# Editing a minibinder against the carboxypeptidase Y inhibitor of Brettanomyces

Target sequence: MPLMTISDSVKDSLTKSEVVPTVIHDKSFLPKGFLTIQYDSGKEVALGNNIRPADSKNLPRIDFTLNLPSDASSTFNISKDDRFTLIVTDPDAPTRNDEKWSEYLHYLAVDVQLNTFNAENASSNDQLSTADLKGRTLYPYIGPGPPPKTGKHRYVFLLYKQTPGVTPEAPKDRPNWGTGIRGAGAAEYAEKYKLTPYAVNFFYAQNDQQ

Starting binder sequence: DERERELLIRFIAEFLLAAANGDARRIFRLLIRFAKKAKNSERRKFFYRFIRRIIRFYFRRDEER

A model of the two together, with the target as the first chain:
Amino acid sequence: MPLMTISDSVKDSLTKSEVVPTVIHDKSFLPKGFLTIQYDSGKEVALGNNIRPADSKNLPRIDFTLNLPSDASSTFNISKDDRFTLIVTDPDAPTRNDEKWSEYLHYLAVDVQLNTFNAENASSNDQLSTADLKGRTLYPYIGPGPPPKTGKHRYVFLLYKQTPGVTPEAPKDRPNWGTGIRGAGAAEYAEKYKLTPYAVNFFYAQNDQQ
Amino acid sequence: DERERELLIRFIAEFLLAAANGDARRIFRLLIRFAKKAKNSERRKFFYRFIRRIIRFYFRRDEER
């Protein structure tokens, strides 16, 4: 076994960036897979790299590769009836030290279906993709718009599994996810609608004028 | 004729190395490259399953499961 496993590396990136516990409150969080993200600029999101606002303007291609940490494949299977919530949030609005508008909601889609291969007739592919996602966009994607002289902002992508019978609803607006409570965001929304965290990825962006 | 099999073998080797070193950032990038090449073919489905087994093996220590 290596000195550092894949999960160690993920947890290290999340803790050093403070995405855990700021955006994901559970310090024991382990992702159930890899949320891969590529913008039309060609830029790829990879656990805390830097991407310019100009290179992250449009909704990126988002895929999910399932990686279940337990042995029980029957408990792992994503069925065609499963629904997911996909989020992009900024905990650093207007700055990392001032949460007046944090978290800022950049994208919210619910009732997202992920392609699964484990069904006998699913010979099409073994990966999941947002390129063909069918769901309800509650807040369309707006790219990073960090104000001048505010430093780097974290742009955090989250995939949550929905609980059957619970319909996630649109927040009232984007700042503080509509709560009026500074710092409130994705984790509070997930608790309200009983969402189960599945995956995370993030990058840093800042205004050219610092 | 590019030896597609040779390129896929090289990809697998890169993937094994990244996984064995716990290089999660490299894994994200390699998965993107594979997804771009993973047009609907049985060969790519086989490699995708194989890649998932590699990830699972190196994801965490046995005692943490």

All structures and outcomes here were predicted by computer, and none was tested experimentally.

## Round 1: K45R and R65Q

The variant carrying K45R and R65Q was predicted to bind about as well as the starting design, which remained the template, the best design so far. Binder Lys45, in helix 3, had touched target Ser124, whereas arginine reached target Phe117. The binder's terminal Arg65 had only grazed target Asp71, and glutamine found no lasting partner. Both positions appeared peripheral.

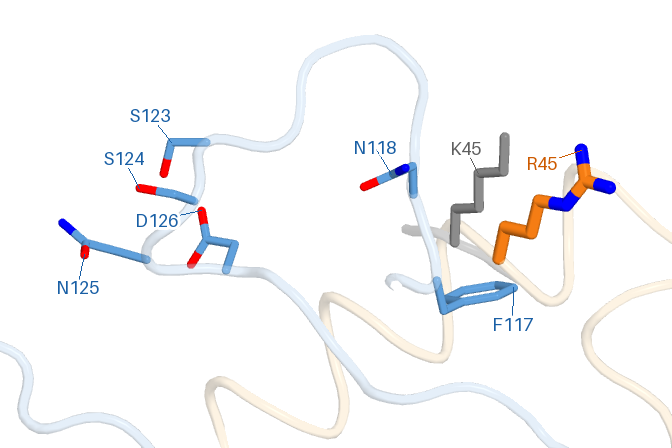
K45R near target Phe117 and Ser124, with the old side chain gray, the new one orange and target residues blue. Throughout, dashed lines are the polar contacts of just the one model drawn; the discussion ignores those that don't recur across predictions.

## Round 2: A19L and F59Y

Together, A19L and F59Y greatly decreased predicted affinity, leaving no reliable binding arrangement. Binder Ala19, in helix 1, had lain at the edge of target Ile6, while binder Phe59, ending helix 3, had nestled against target Ile6, Ser7, Pro31, Phe34 and Asn67. Either enlargement could have caused crowding.

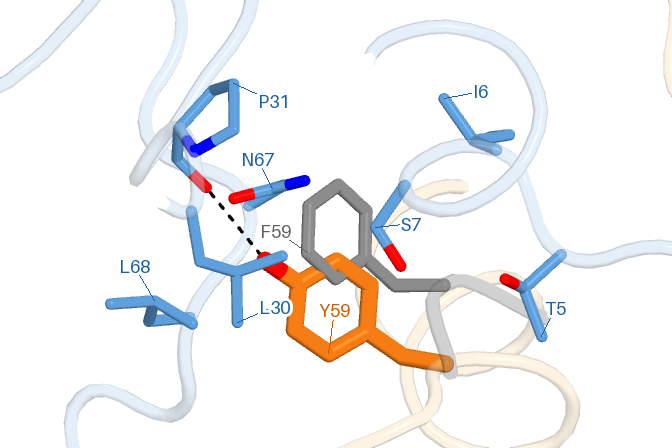
F59Y beside target Ile6, Ser7, Pro31 and Asn67.

## Round 3: F59Y and R60D

With F59Y and R60D, predicted binding stayed essentially unchanged, and the template was kept. Binder Tyr59 preserved the backbone hydrogen bonds to target Thr5 and Ser7 and added a bond to the backbone of target Pro31. In the adjoining binder loop, Asp60 only brushed target Leu30, against which arginine had rested. Since tyrosine was tolerated here, A19L was the likelier cause of the loss in round 2.

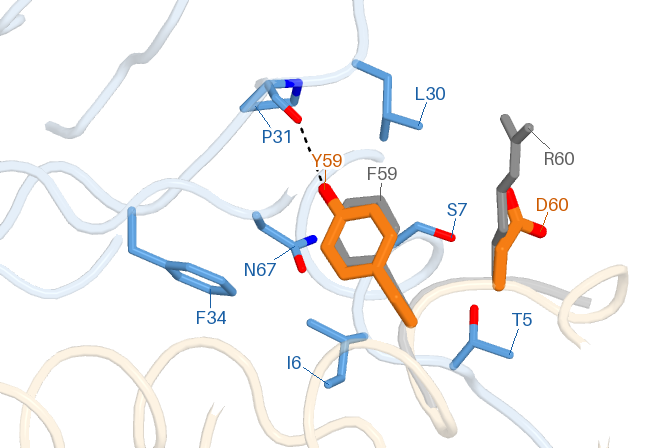
F59Y and R60D among target Thr5, Ser7, Leu30 and Pro31.

## Round 4: R25L and K45Q

When introduced together, R25L and K45Q severely impaired predicted binding, and no dependable complex emerged. Binder Arg25, in helix 2, had hydrogen-bonded to target Ser13 and the backbone of Leu47. Leucine's side chain could form neither bond, which probably mattered more than disturbing the lone contact of binder Lys45.

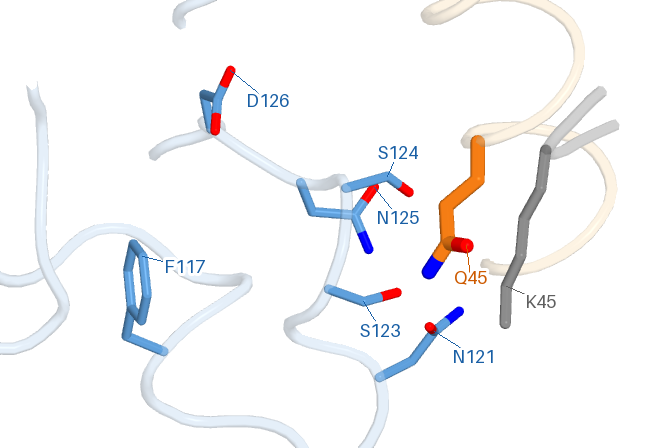
K45Q near target Phe117, Ser124 and Asp126.

## Round 5: A20V and Y48R

With A20V and Y48R, the modelled complex seemed far more loosely bound, with no convincing orientation. Binder Ala20 had skimmed target Pro2, and binder Tyr48, in helix 3, had leaned against target Thr65, Asp126 and Gln127. Either valine's extra bulk or the loss of the aromatic ring could have been responsible.

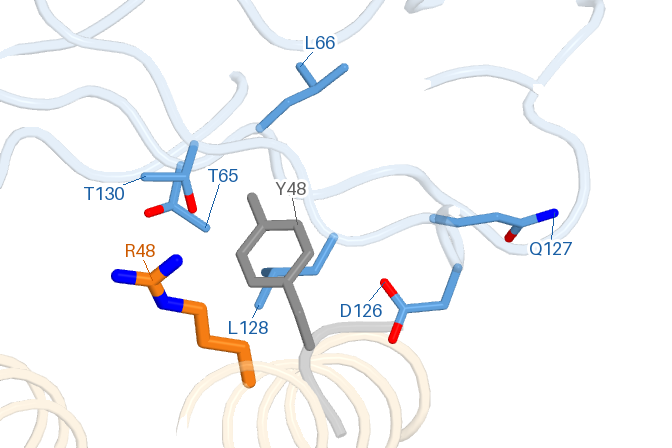
Y48R beside target Thr65, Asp126 and Gln127.

## Round 6: Y48N and R61W

The Y48N and R61W variant was predicted to be a much weaker binder and could not be placed reliably. Binder position 48 again lost its ring. Binder Arg61, in the terminal loop, had formed a salt bridge with target Asp8 and a hydrogen bond to the backbone of Leu3. Tryptophan could not supply that charge, so both edits were plausible causes.

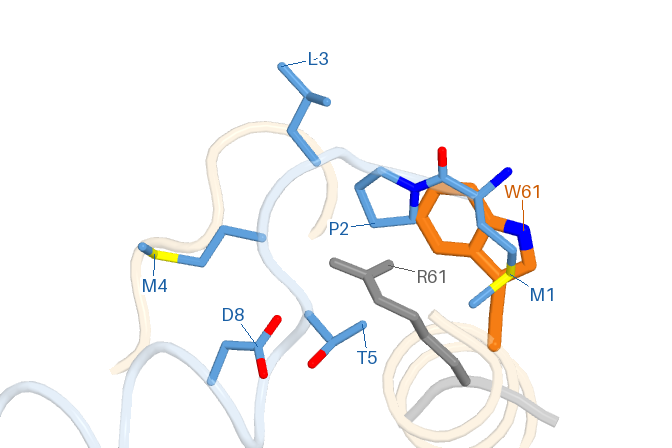
R61W, laid onto the earlier design's pose, near target Leu3, Thr5 and Asp8.

## Round 7: A24D and R49A

The A24D and R49A edits sharply decreased predicted affinity and left the binder's position uncertain. Binder Ala24, in helix 2, had lightly touched target Ile6, Ser9, Val10 and Leu47, a largely nonpolar setting ill suited to a carboxylate. R49A also removed the binder's salt bridge to target Asp126.

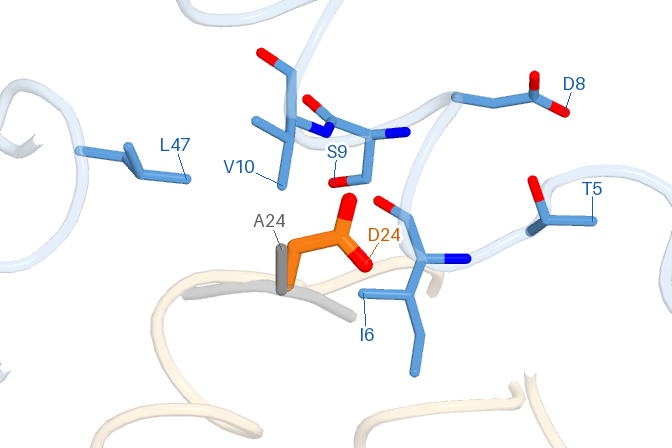
A24D, laid onto the earlier design's pose, among target Ile6, Ser9, Val10 and Leu47.

## Round 8: R29F and L31T

For R29F with L31T, predicted binding deteriorated greatly, and no credible arrangement was found. In binder helix 2, Arg29 had formed a salt bridge with target Glu44, and Leu31 had covered target Phe34, Thr36 and Thr65. Phenylalanine could not pair with the acid, and threonine offered less reach and less nonpolar surface.

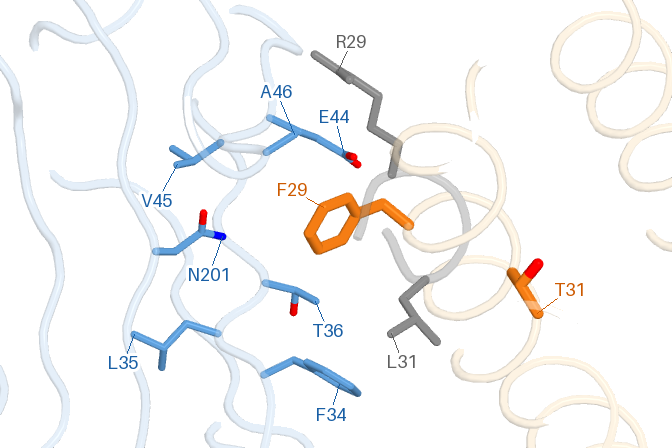
R29F and L31T facing target Phe34, Thr36, Glu44 and Ala46.

## Round 9: A35R and R52N

Introducing A35R and R52N improved predicted binding, and this variant became the template. Binder Ala35, in helix 2, had scarcely reached target Asp63, whereas arginine formed a salt bridge with it, despite the like charge of target Arg61 nearby. In helix 3, binder Asn52 gave up arginine's hydrogen bond to the backbone of target Leu66 and made only glancing contacts. The salt bridge was the likelier source of the gain, although neither edit was tried alone.

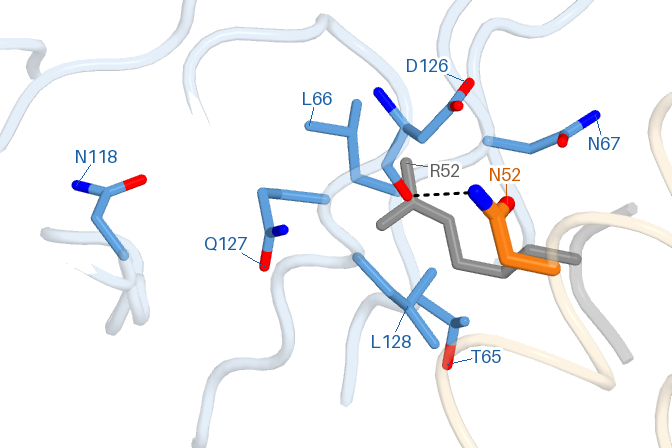
R52N near target Leu66, Asn67, Asp126 and Gln127.

## Round 10: A19D and L31V

With A19D and L31V, the complex was predicted to be far looser than the new template's, with no well-defined geometry. Aspartate may have brought an unwelcome charge near target Ile6. Valine, like threonine earlier, was perhaps too short to replace binder Leu31 against target Phe34, Thr36 and Thr65.

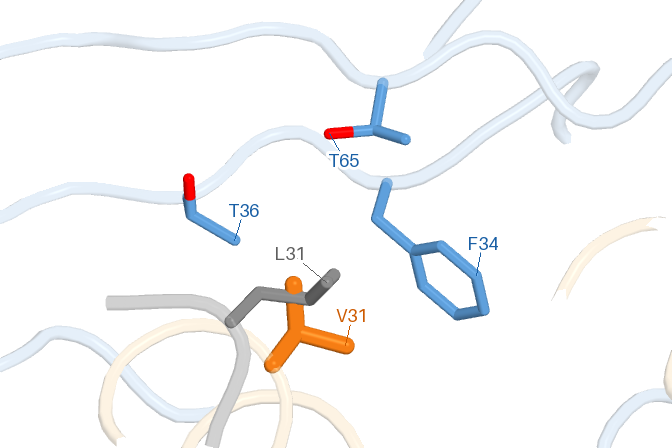
L31V facing target Phe34, Thr36 and Thr65.

## Round 11: L31M and R56Y

The L31M and R56Y variant was a weaker binder in the prediction. Binder Met31 retained all of leucine's partners, consistent with a need for a long nonpolar side chain. In helix 3, binder Arg56 had bonded to the backbone of target Leu68 and touched Ser70, whereas tyrosine met target Pro69 and bonded to Asp71. These contacts did not clearly explain the decline.

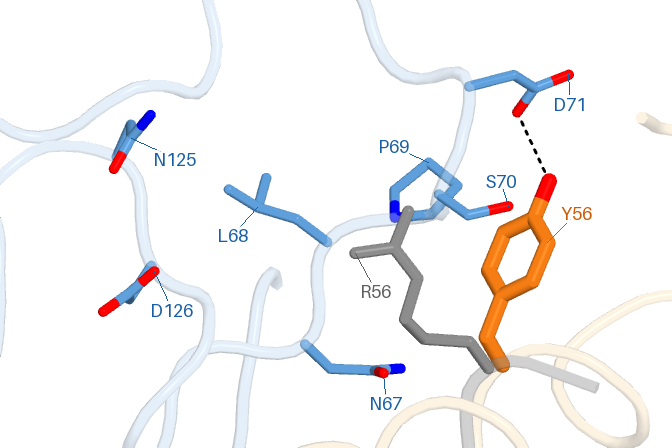
R56Y along the target loop from Leu68 to Asp71.

## Round 12: R25E and R60P

Together, R25E and R60P greatly decreased predicted affinity. Binder Glu25 still touched target Ala46 but lost arginine's hydrogen bonds to target Ser13 and Leu47. Binder Pro60 no longer rested against target Leu30, and its neighbors Phe59 and Arg61 lost their bonds to target Ser7 and Leu3, respectively. Proline's constrained backbone may have distorted the loop, compounding the damage at position 25.

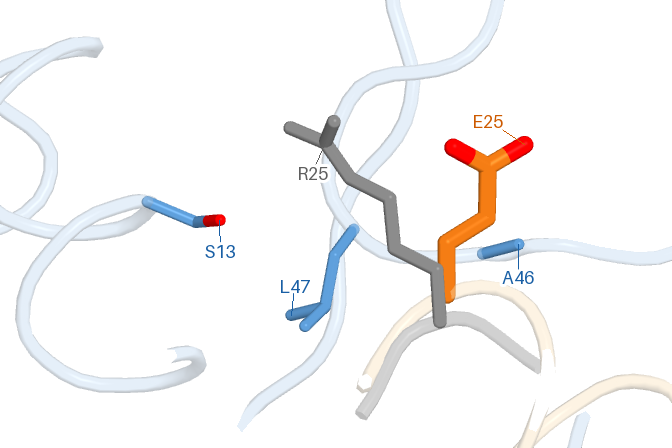
R25E beside target Ser13, Ala46 and Leu47.

## Round 13: R29H and Y48F

For R29H with Y48F, predicted binding improved, and both edits entered the template. Binder His29 replaced the salt bridge to target Glu44 with a hydrogen bond and still touched Ala46, suggesting that a polar partner sufficed. In the previous template, binder Tyr48 had bonded to target Thr65 and touched Phe117; phenylalanine simply lay against Thr65. Unlike arginine and asparagine, it preserved the ring, but the contacts did not reveal which edit produced the gain.

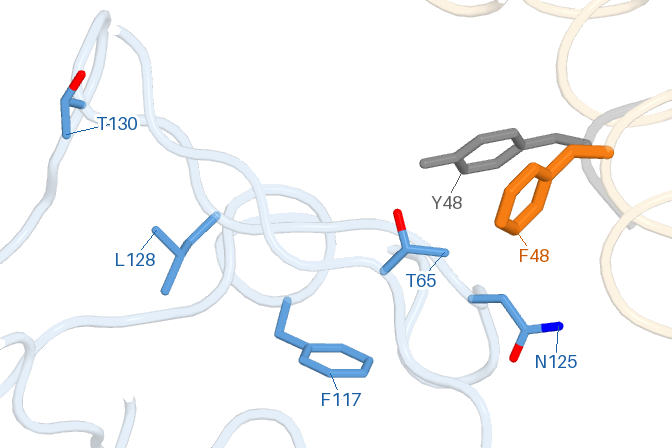
Y48F near target Thr65 and Phe117.

## Round 14: F28I and I55Y

When introduced into this template, F28I and I55Y strongly impaired predicted binding. Binder Phe28, in helix 2, had spanned target Phe34, Leu35, Leu47 and Asn201. The smaller isoleucine gained Ala46 but lost Leu35 and Asn201. Binder Ile55, in helix 3, had touched target Phe34, and tyrosine extended to Ile6 and Asn67 as well. Its wider reach did not rescue the pair and may have strained the fit.

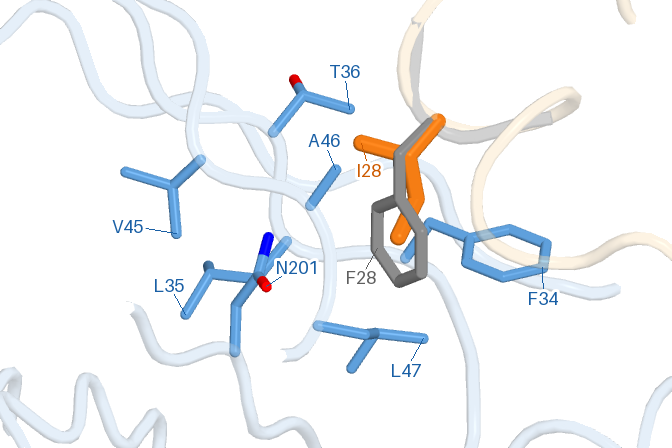
F28I facing target Phe34, Leu35, Leu47 and Asn201.

## Round 15: K36R and D62A

With K36R and D62A, the modelled complex seemed more loosely bound. Binder Lys36, in helix 2, had grazed target Gln38, whereas arginine formed a salt bridge with target Glu44. Binder position 62 had no stable target contact before or after. The contacts left the loss unexplained, but an added salt bridge evidently did not guarantee a gain.

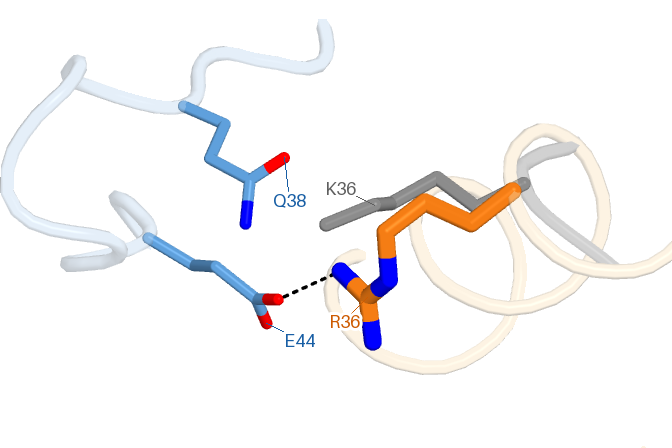
K36R near target Gln38 and Glu44.

## Round 16: A24P and I55Y

The A24P and I55Y variant was predicted to bind far more weakly and had no trustworthy placement. Proline may have disturbed binder helix 2 beside target Ile6 and Val10, while tyrosine again added bulk near target Phe34. Both variants carrying I55Y fared poorly, though each included another suspect edit.

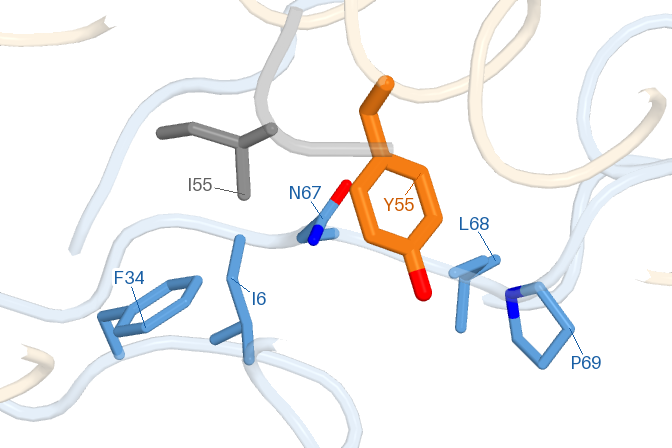
I55Y, laid onto the earlier design's pose, near target Ile6, Phe34 and Asn67.

## The final design

The best design came from round 13 and carried R29H, A35R, Y48F and R52N. It was predicted to bind far better than the starting design, through a confidently modelled interface.

Final binder sequence: DERERELLIRFIAEFLLAAANGDARRIFHLLIRFRKKAKNSERRKFFFRFINRIIRFYFRRDEER

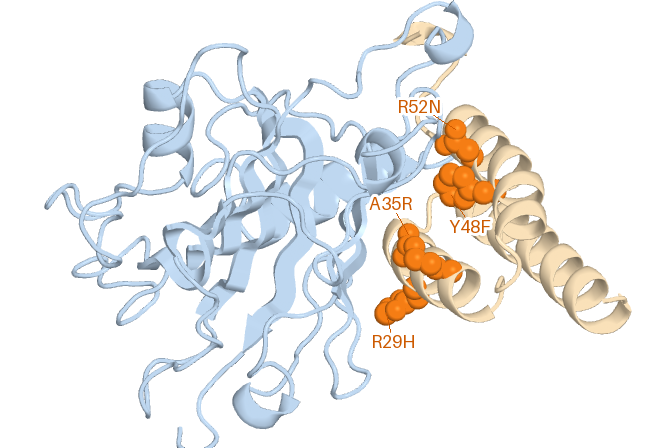
The final complex, with the target pale blue, the binder pale orange and the side chains that differ from the start as orange spheres.

## What the target favored

The predictions favored nonpolar coverage of target Phe34 and its neighbors by binder Ile27, Phe28, Leu31, Ile32 and Ile55, with an aromatic ring at binder position 48 against target Thr65. Around this center, they favored binder Arg25 bonding to target Ser13 and Leu47, a hydrogen-bond donor such as His29 facing target Glu44, and Arg35 and Arg61 pairing with target Asp63 and Asp8. Binder Gly22, Tyr58 and Phe59 secured the target's N-terminal segment through backbone hydrogen bonds, and position 59 also accepted tyrosine.

Because edits came in pairs, the cautions remained inferences. The predictions argued against replacing the small binder alanines at 19, 20 and 24, shrinking Phe28 or Leu31, enlarging Ile55, removing the ring at 48 or the arginines at 25 and 61, and placing proline at 60.